The site on peptide methionine sulfoxide reductase MsrA from Alphaproteobacteria posed a problem of mixed chemistry. Its helices and loops set acidic side chains and lysines beside exposed leucine, isoleucine and valine, so a binder had to cover nonpolar surface while finding partners for polar groups that would lose their water. The binder was a nanobody of 113 residues.

Target sequence: MQSIYLAGGCFWCTEAIFNQVKGINKIIPGYIGGKTPNPTYNMICNGNTGHAEAIECNFDEKIISLDDILEIFFSTHDPTQLNGQGNDIGTQYRSAIFCSTKLQKNKVDKFINSIQSNYVKKIVTEVKYGETFFKAEEYHFDYFKKNSNVPYCEIVIKPKLEKLKLIHGNKCNKF

Starting nanobody: DVQLVESGGGLVQPGGSLRLSCAASESISRFKYMAWYRQGPGEQRELVAVITKSGTANYADSVKGRFTISRDNAKNMVYLLMSNLRPEDTAVYYCNRLDSDPWGQGTQVTVSS

Folding the sequences together gives this model.
């Protein structure tokens, strides 16, 4: 079991994506990478905490590799958009990966270098290790499952899940 | 930026076939994914087919078994062979590097009797 912290825009999106992936033991939405301790969602939305919206992703490396997780992550959001994701603008929506160890960070850095040629623009994903993760408020948990008919889920999240199915369906649970 | 130019659309009867082409301004061999999207009137752009660098292809359920994506890295071309076309396949079709700017103008496919 390893943990990795993935920030690919709004954490409702990232949570919905990785909830479909085989070998993921636990997914927790939260905040990481900033200075403000014990941040609330409202503090994050003000844009001055330095935290990214992210998920804690705990995975079984016997079932799914780190490279598979990274391939899913990079193919389901835009890693070349600075301080935002689509129409979600702000540093809280930035592309970032926070690693559990320096070894994991080195593997992530190597993976990014190996995929850069797939992109015209430079990948701007922040990569760090040793950051403190703060669990989000409970009403954010399983947001897509609870709220699938809300416009954000219909317009933003469902297309990402359809892409996930097409590209990585063999690594996913049944939809 | 990689420029993508779609062609091969037109008016076709239900049950007919069309082959769409996409010409790229530079080598596509480096891109892990190439894809076809479509957008009907008043609808969001939807992903219909994706093909990897190695040639593995995947399709949306609505077109599976009827559409075939292929890529020719030597010619910098991506193709969509569409068969058994239905009125609901009417849309502007776009090729793309998987949700990456820039987008081409697309090619119109109209399926009507």
């Amino acid at each position: 079991m390893q943990s990795i912290y993935l920030a690919g825009g709004c954490f409702w999106c990232t949570e919905a994506i990785f909830n479909q992936v085989k070998g993921i033991n636990k997914i927790i939405p939260g905040y990481i990478g900033g200075k403000t301790p014990n941040p609330t969602y409202n503090m994050i939305c003000n844009g001055n905490t330095g935290h990214a919206e992210a998920i804690e992703c705990n995975f079984d490396e016997k079932i799914i590799s780190l490279d598979d997780i990274l391939e899913i992550f990079f193919s389901t959001h835009d890693p070349t958009q600075l301080n935002g994701q689509g129409n979600d603008i702000g540093t809280q929506y930035r592309s970032a990966i926070f690693c559990s160890t320096k070894l994991q960070k080195n593997k992530v850095d190597k993976f990014i270098n190996s995929i850069q040629s797939n992109y015209v623009k430079k990948i701007v994903t922040e990569v760090k290790y040793g950051e403190t993760f703060f669990k989000a408020e409970e009403y954010h948990f399983d947001y897509f499952k609870k709220n699938s008919n809300v416009p954000y889920c219909e317009i933003v999240i469902k297309p990402k899940l359809e892409k996930l199915k097409l590209i990585h369906g063999n690594k996913c649970n049944k939809f | 930026d990689v420029q993508l130019v779609e062609s091969g659309g037109g008016l076709v009867q239900p049950g007919g076939s069309l082959r769409l082409s996409c010409a790229a301004s530079e080598s596509i061999s480096r891109f892990k994914y190439m894809a076809w999207y479509r957008q009907g009137p008043g609808e969001q752009r939807e992903l219909v087919a994706v093909i990897t660098k190695s040639g593995t292809a995947n399709y949306a359920d609505s077109v599976k078994g009827r559409f075939t994506i292929s890529r020719d890295n030597a010619k910098n071309m991506v193709y969509l062979l569409m068969s058994n076309l239905r009125p609901e396949d009417t849309a502007v079709y776009y090729c793309n590097r998987l949700d990456s700017d820039p987008w081409g103008q697309g090619t119109q496919v109209t399926v009507s009797s």

All structures and binding outcomes here were estimated by computation, and none was measured. Residues are numbered sequentially along each chain, not by an antibody scheme. Each variant was made from the best design so far, called the parent.

In the starting model, nanobody Y33, L47, V50, N58 and L98 covered a helical patch formed by target K163, L166 and I167. Nanobody K32, D61 and D99 formed salt bridges with target E71, K165 and K163, respectively. Nanobody F31 rested on target N118, and framework Q44 on target I155.

## Variant 1: Y33M, L98I, D99N

For the variant carrying Y33M in CDR1 with L98I and D99N in CDR3, predicted binding strength fell sharply. In the parent, Y33 hydrogen-bonded to target E71, Y33 and L98 both touched target I167, and D99 paired with target K163. The variant could not be placed reliably on the target. Losing the hydroxyl and the negative charge may have mattered, but the mutations were not tested separately.

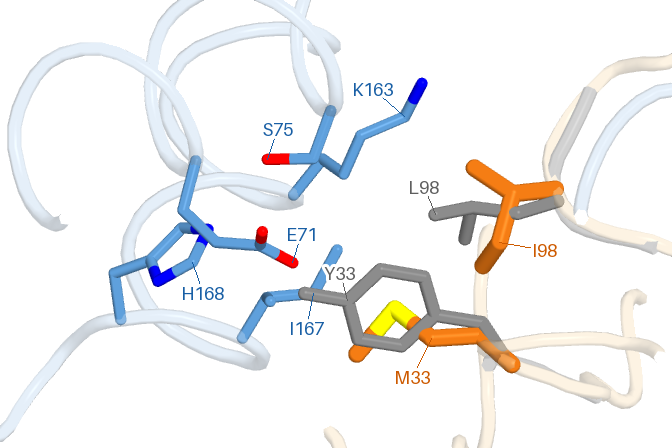
Y33M and L98I, overlaid on the parent's pose near target E71, K163 and I167, with old side chains gray, new ones orange and target residues blue. Each close-up shows one of several predicted models, with close polar atoms joined by dashes; only those that persist from model to model count as bonds in the text.

## Variant 2: F31Q, K32L, N58L

Relative to the parent, F31Q and K32L in CDR1 with N58L in CDR2 were predicted to strongly disfavor complex formation. They removed the ring lying on target N118, the charge paired with target E71 and the amide beside target L166. No dependable binding geometry emerged to show which loss counted most.

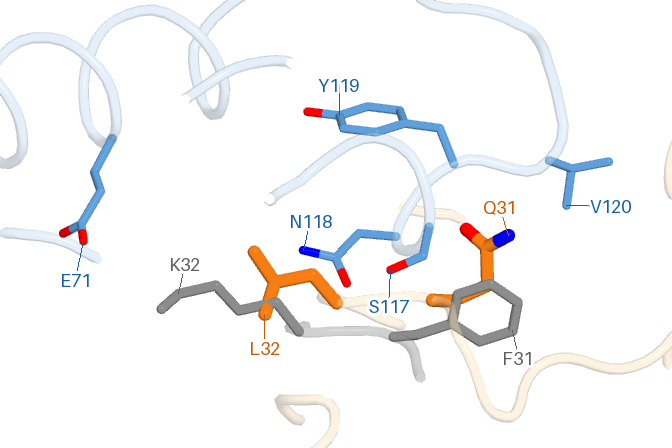
F31Q and K32L beside target E71, N118 and V120.

## Variant 3: N58F

N58F alone was expected to weaken the complex greatly. Asparagine had rested against target L166, and a phenyl ring might have seemed a natural partner for that leucine, yet the model found no convincing fit. The position probably needed a smaller or more polar side chain, a reading also consistent with the variant containing N58L.

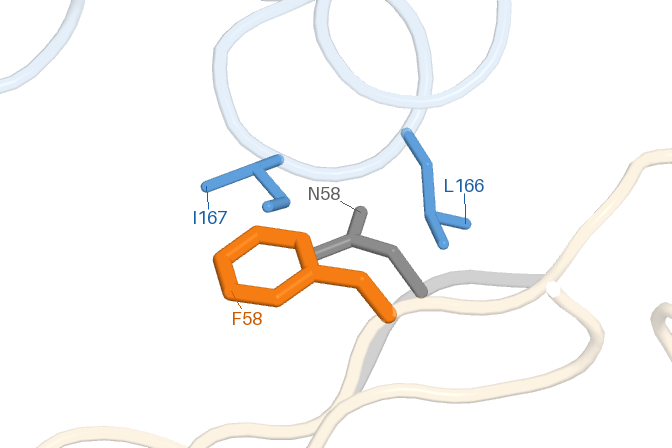
N58F beside target L166 and I167.

## Variant 4: F31D, K32Y, Y33G

According to the prediction, the F31D, K32Y, Y33G variant bound far worse than the parent. These consecutive CDR1 residues had engaged target N118, E71 and I167, and the position of their replacements was uncertain. A plausible cause was that target E71 lost both its salt bridge and its hydrogen bond while the loop acquired a like charge.

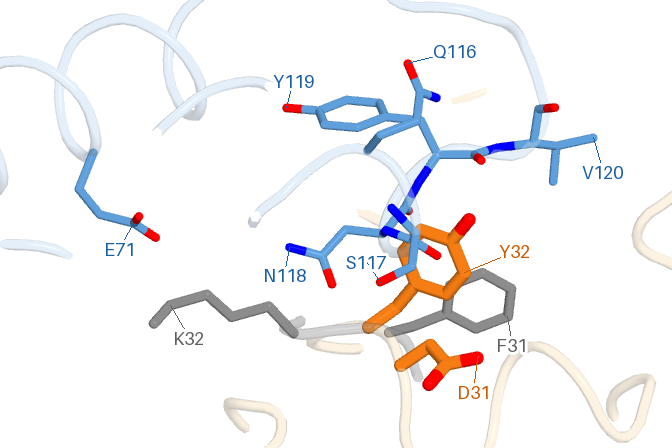
F31D and K32Y, overlaid on the parent's pose near target E71, N118 and V120.

## Variant 5: V50M

As far as predicted binding went, V50M in CDR2 was highly detrimental. Valine had fitted against target L166 and I167, whereas methionine yielded no trustworthy complex. Both are nonpolar, so shape was the likelier issue: a long, flexible chain may not have fitted where a short, branched one did.

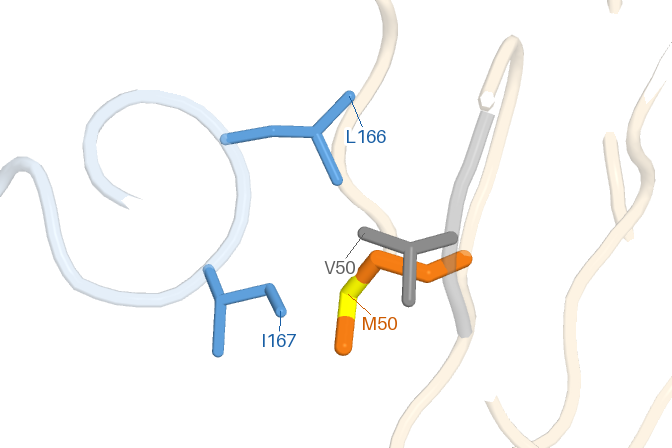
V50M beside target L166 and I167.

## Variant 6: Y59S, R97H, S100Y

For Y59S in CDR2 with R97H and S100Y in CDR3, the predicted outcome was a gain of affinity. S100 had made no lasting contact, but Y100 reached target D78, P79 and Y119. Before and after, residue 59 only grazed target L166, and residue 97 target N118 and V120. The added packing was the most visible explanation, although no variant isolated S100Y. All three mutations were carried forward.

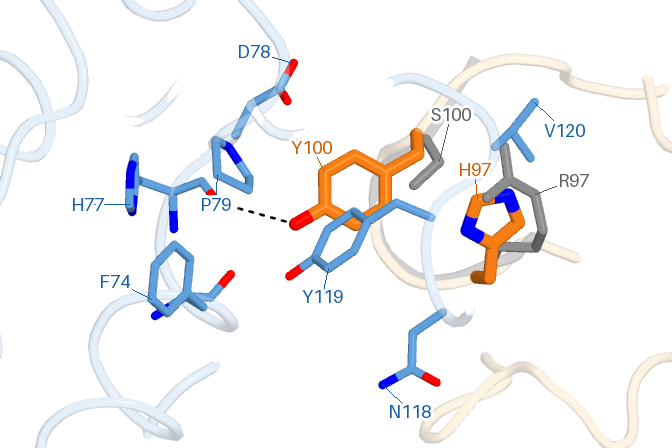
S100Y and R97H near target D78, P79, N118, Y119 and V120.

## Variant 7: Y33V, S59G, L98A

With Y33V, S59G and L98A, computed binding strength dropped far below that of the new parent, and no reliable arrangement was found. S59 had been peripheral, but Y33 and L98 had both covered target I167. Shortening them presumably uncovered that residue, and valine could not replace the hydrogen bond to target E71.

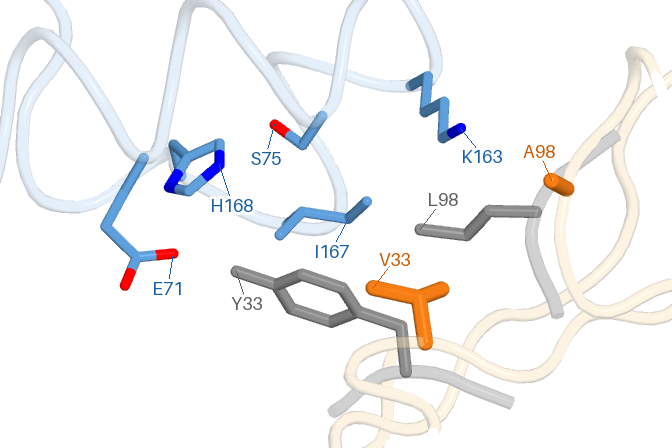
Y33V and L98A near target E71, K163 and I167.

## Variant 8: Y33D, D99Q, D101R

Compared with the parent, Y33D, D99Q and D101R seemed in the model to disfavor the complex severely. The new contacts could not be assigned. Aspartate at 33 would have faced the like charge of target E71, and glutamine at 99 could not preserve the salt bridge to target K163. D101 had held no stable contact to lose.

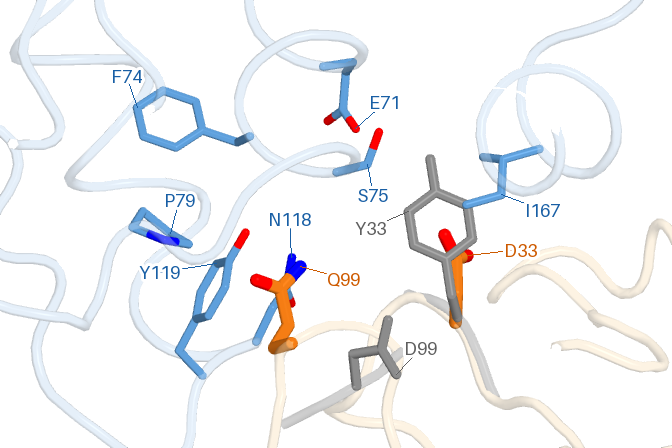
Y33D and D99Q, overlaid on the parent's pose near target E71, S75 and I167.

## Variant 9: F31N, S59Y, Y100V

F31N, S59Y and Y100V together were expected to weaken the complex greatly. N31 stayed against target N118 and hydrogen-bonded to its backbone, but lost the contact that F31 made with target V120 in this parent. V100 kept target D78 and Y119 but not P79, and Y59 remained marginal.

Elsewhere, nanobody I28 gained target V120 and nanobody H97 gained target N118 and Y119, while K32 stopped packing against target E71. The new contacts evidently did not repay what was lost.

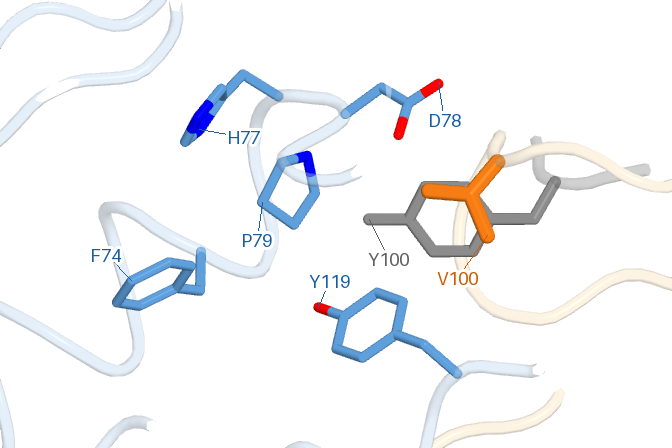
Y100V near target D78, P79 and Y119.

## Variant 10: Y100V

With Y100V alone, the nanobody was predicted to bind about as well as the parent, which was retained. Valine touched target D78 but gave up P79 and Y119. Possible compensation came from a backbone hydrogen bond between nanobody K32 and target N118, and from nanobody L98 and P102 settling against target S75 and V120, respectively. The preceding loss therefore probably involved F31N or S59Y, with F31N the stronger suspect because residue 59 hardly met the target.

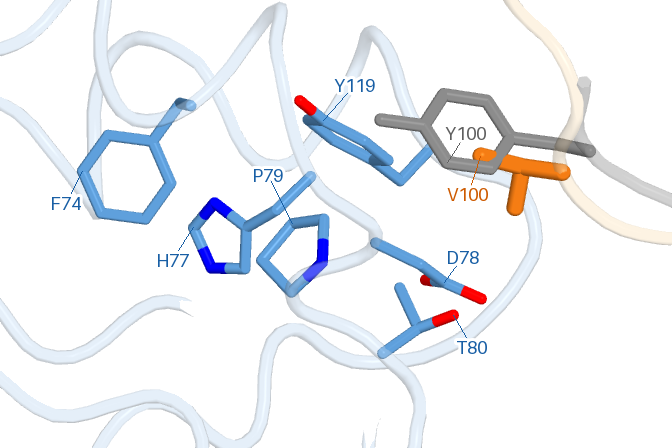
Y100V beside target H77, D78, P79 and Y119.

## Variant 11: F31I, S59R, D101G

For modelled binding, the combination of F31I, S59R and D101G was detrimental. F31 had lain across target N118 and V120, whereas I31 merely brushed N118. Residue 59 stayed at the fringe and residue 101 remained unengaged. New packing of nanobody R30 on target S117 and of Y100 on target H77 did not rescue the variant. As with F31N, the result suggested that a broad ring suited position 31.

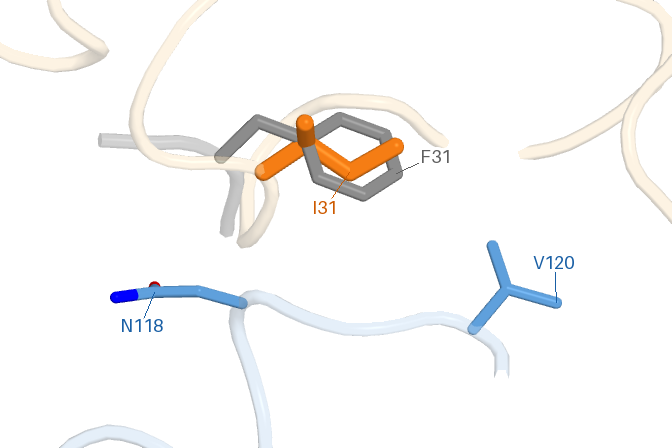
F31I beside target N118 and V120.

## Variant 12: R30Y, V50Y, D99K

R30Y, V50Y and D99K gave a large predicted loss of affinity, with no well-defined complex. In the parent, R30 of CDR1 hydrogen-bonded to the backbone of target S117 and Y119. Each mutation carried a plausible cost: Y30 lacked arginine's multiple donors, Y50 could crowd target L166 and I167, and K99 put a positive charge opposite target K163.

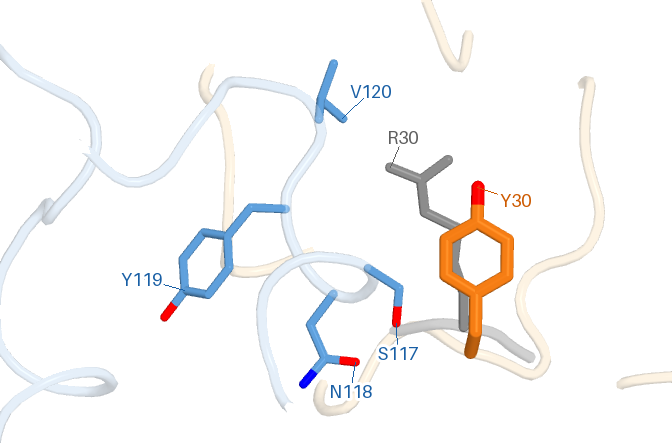
R30Y, overlaid on the parent's pose near target S117, N118 and Y119.

## Variant 13: Y100L

For the Y100L variant, predicted binding strength grew, and it became the parent. Leucine kept the contacts with target D78 and Y119 and released P79, so the contacts alone did not explain the gain. An aromatic ring was evidently unnecessary. Leucine may have offered more reach than valine and an easier fit than tyrosine.

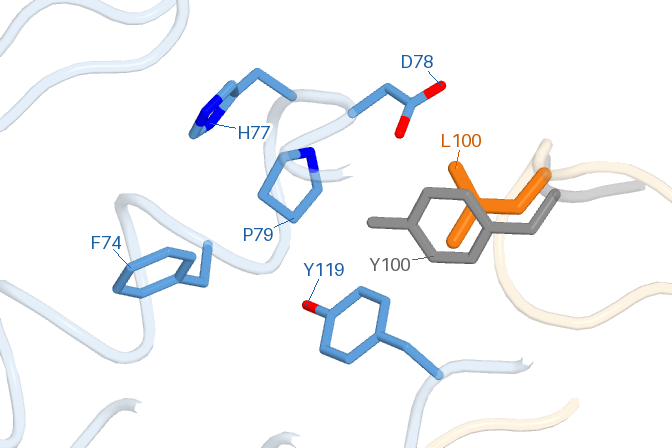
Y100L near target D78, P79 and Y119.

## Variant 14: K32N, K53R, D101E

Relative to that parent, K32N, K53R and D101E were predicted to favor complex formation. N32 exchanged the salt bridge with target E71 for a hydrogen bond and also leaned on target N118. In CDR2, R53 hydrogen-bonded to target N118, which lysine had scarcely reached. E101, like D101, found no steady partner, and nanobody L98 shifted its packing from target I167 to S75.

The fuller polar network around target N118 may have outweighed the lost ion pair, though no single mutation could be credited. All three were carried forward.

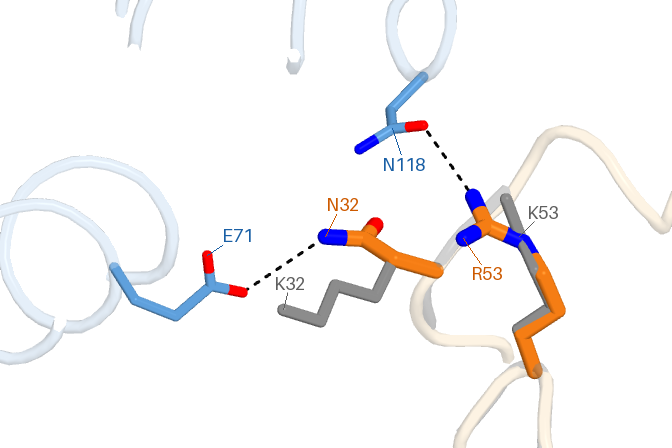
K32N and K53R beside target E71 and N118.

## Variant 15: S59G, L98F, P102V

S59G, L98F and P102V were expected to weaken the complex markedly. L98 had touched target S75 and made a backbone hydrogen bond to target K163, while F98 instead lay against K163 and I167. V102 lost proline's faint contact with target V120, and residue 59 stayed peripheral.

Although nanobody D99 gained contact with target Y119, R30 lost its hydrogen bonds to the target backbone and N32 its bond to target E71. The altered CDR3 may have displaced CDR1. The parent was kept.

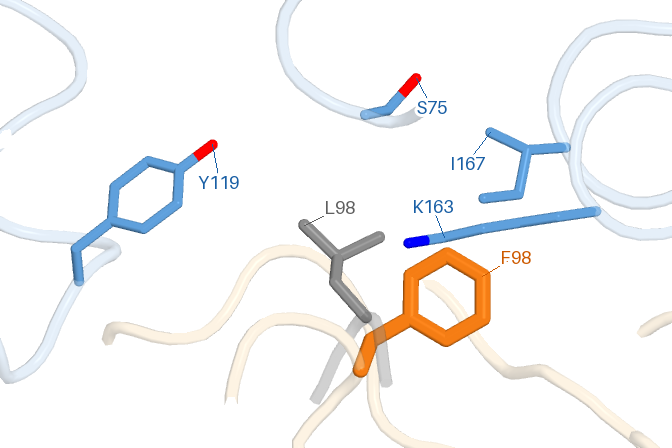
L98F near target S75, Y119, K163 and I167.

## The resulting design and the preferences of the site

Variant 14 was the best overall, carrying K32N, K53R, Y59S, R97H, S100L and D101E. Its interface was modelled with confidence, and it was predicted to bind far better than the starting nanobody.

Final sequence: DVQLVESGGGLVQPGGSLRLSCAASESISRFNYMAWYRQGPGEQRELVAVITRSGTANSADSVKGRFTISRDNAKNMVYLLMSNLRPEDTAVYYCNHLDLEPWGQGTQVTVSS

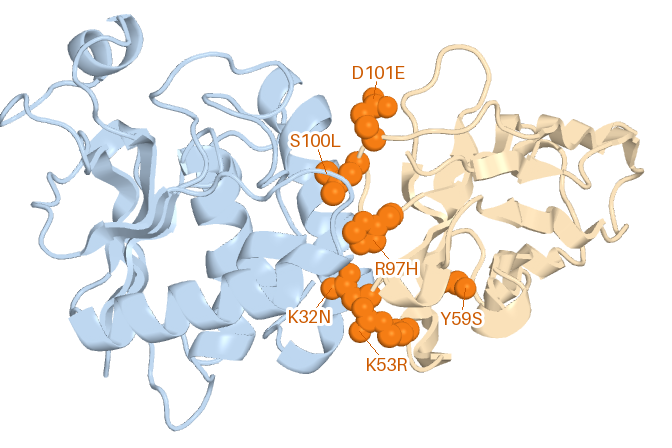
The whole final complex, with the target pale blue, the nanobody pale orange and the side chains that differ from the start as orange spheres.

The predictions favored keeping the original fit against target L166 and I167: a compact valine at nanobody position 50, a small amide at 58, and a tyrosine at 33 that also bonded to target E71. L98 and D99 were best left alone, although they were changed only in combinations. Framework Q44, L47 and D61 retained their contacts but were never varied.

Along target S117 to V120, the models favored a phenyl ring at nanobody position 31 among hydrogen-bond donors: arginine at 30 and 53, and asparagine at 32, which also reached target E71. At position 100 they preferred leucine, set against target D78 and Y119. Nanobody positions 59 and 101 made little direct contact.

The clearest changes to avoid were larger side chains at 50 and 58, even hydrophobic ones. Combined mutations also argued against removing the rings at 31 and 33 or placing like charges opposite target E71 and K163. Predicted affinity rose when packing and hydrogen bonds were added around a largely preserved core.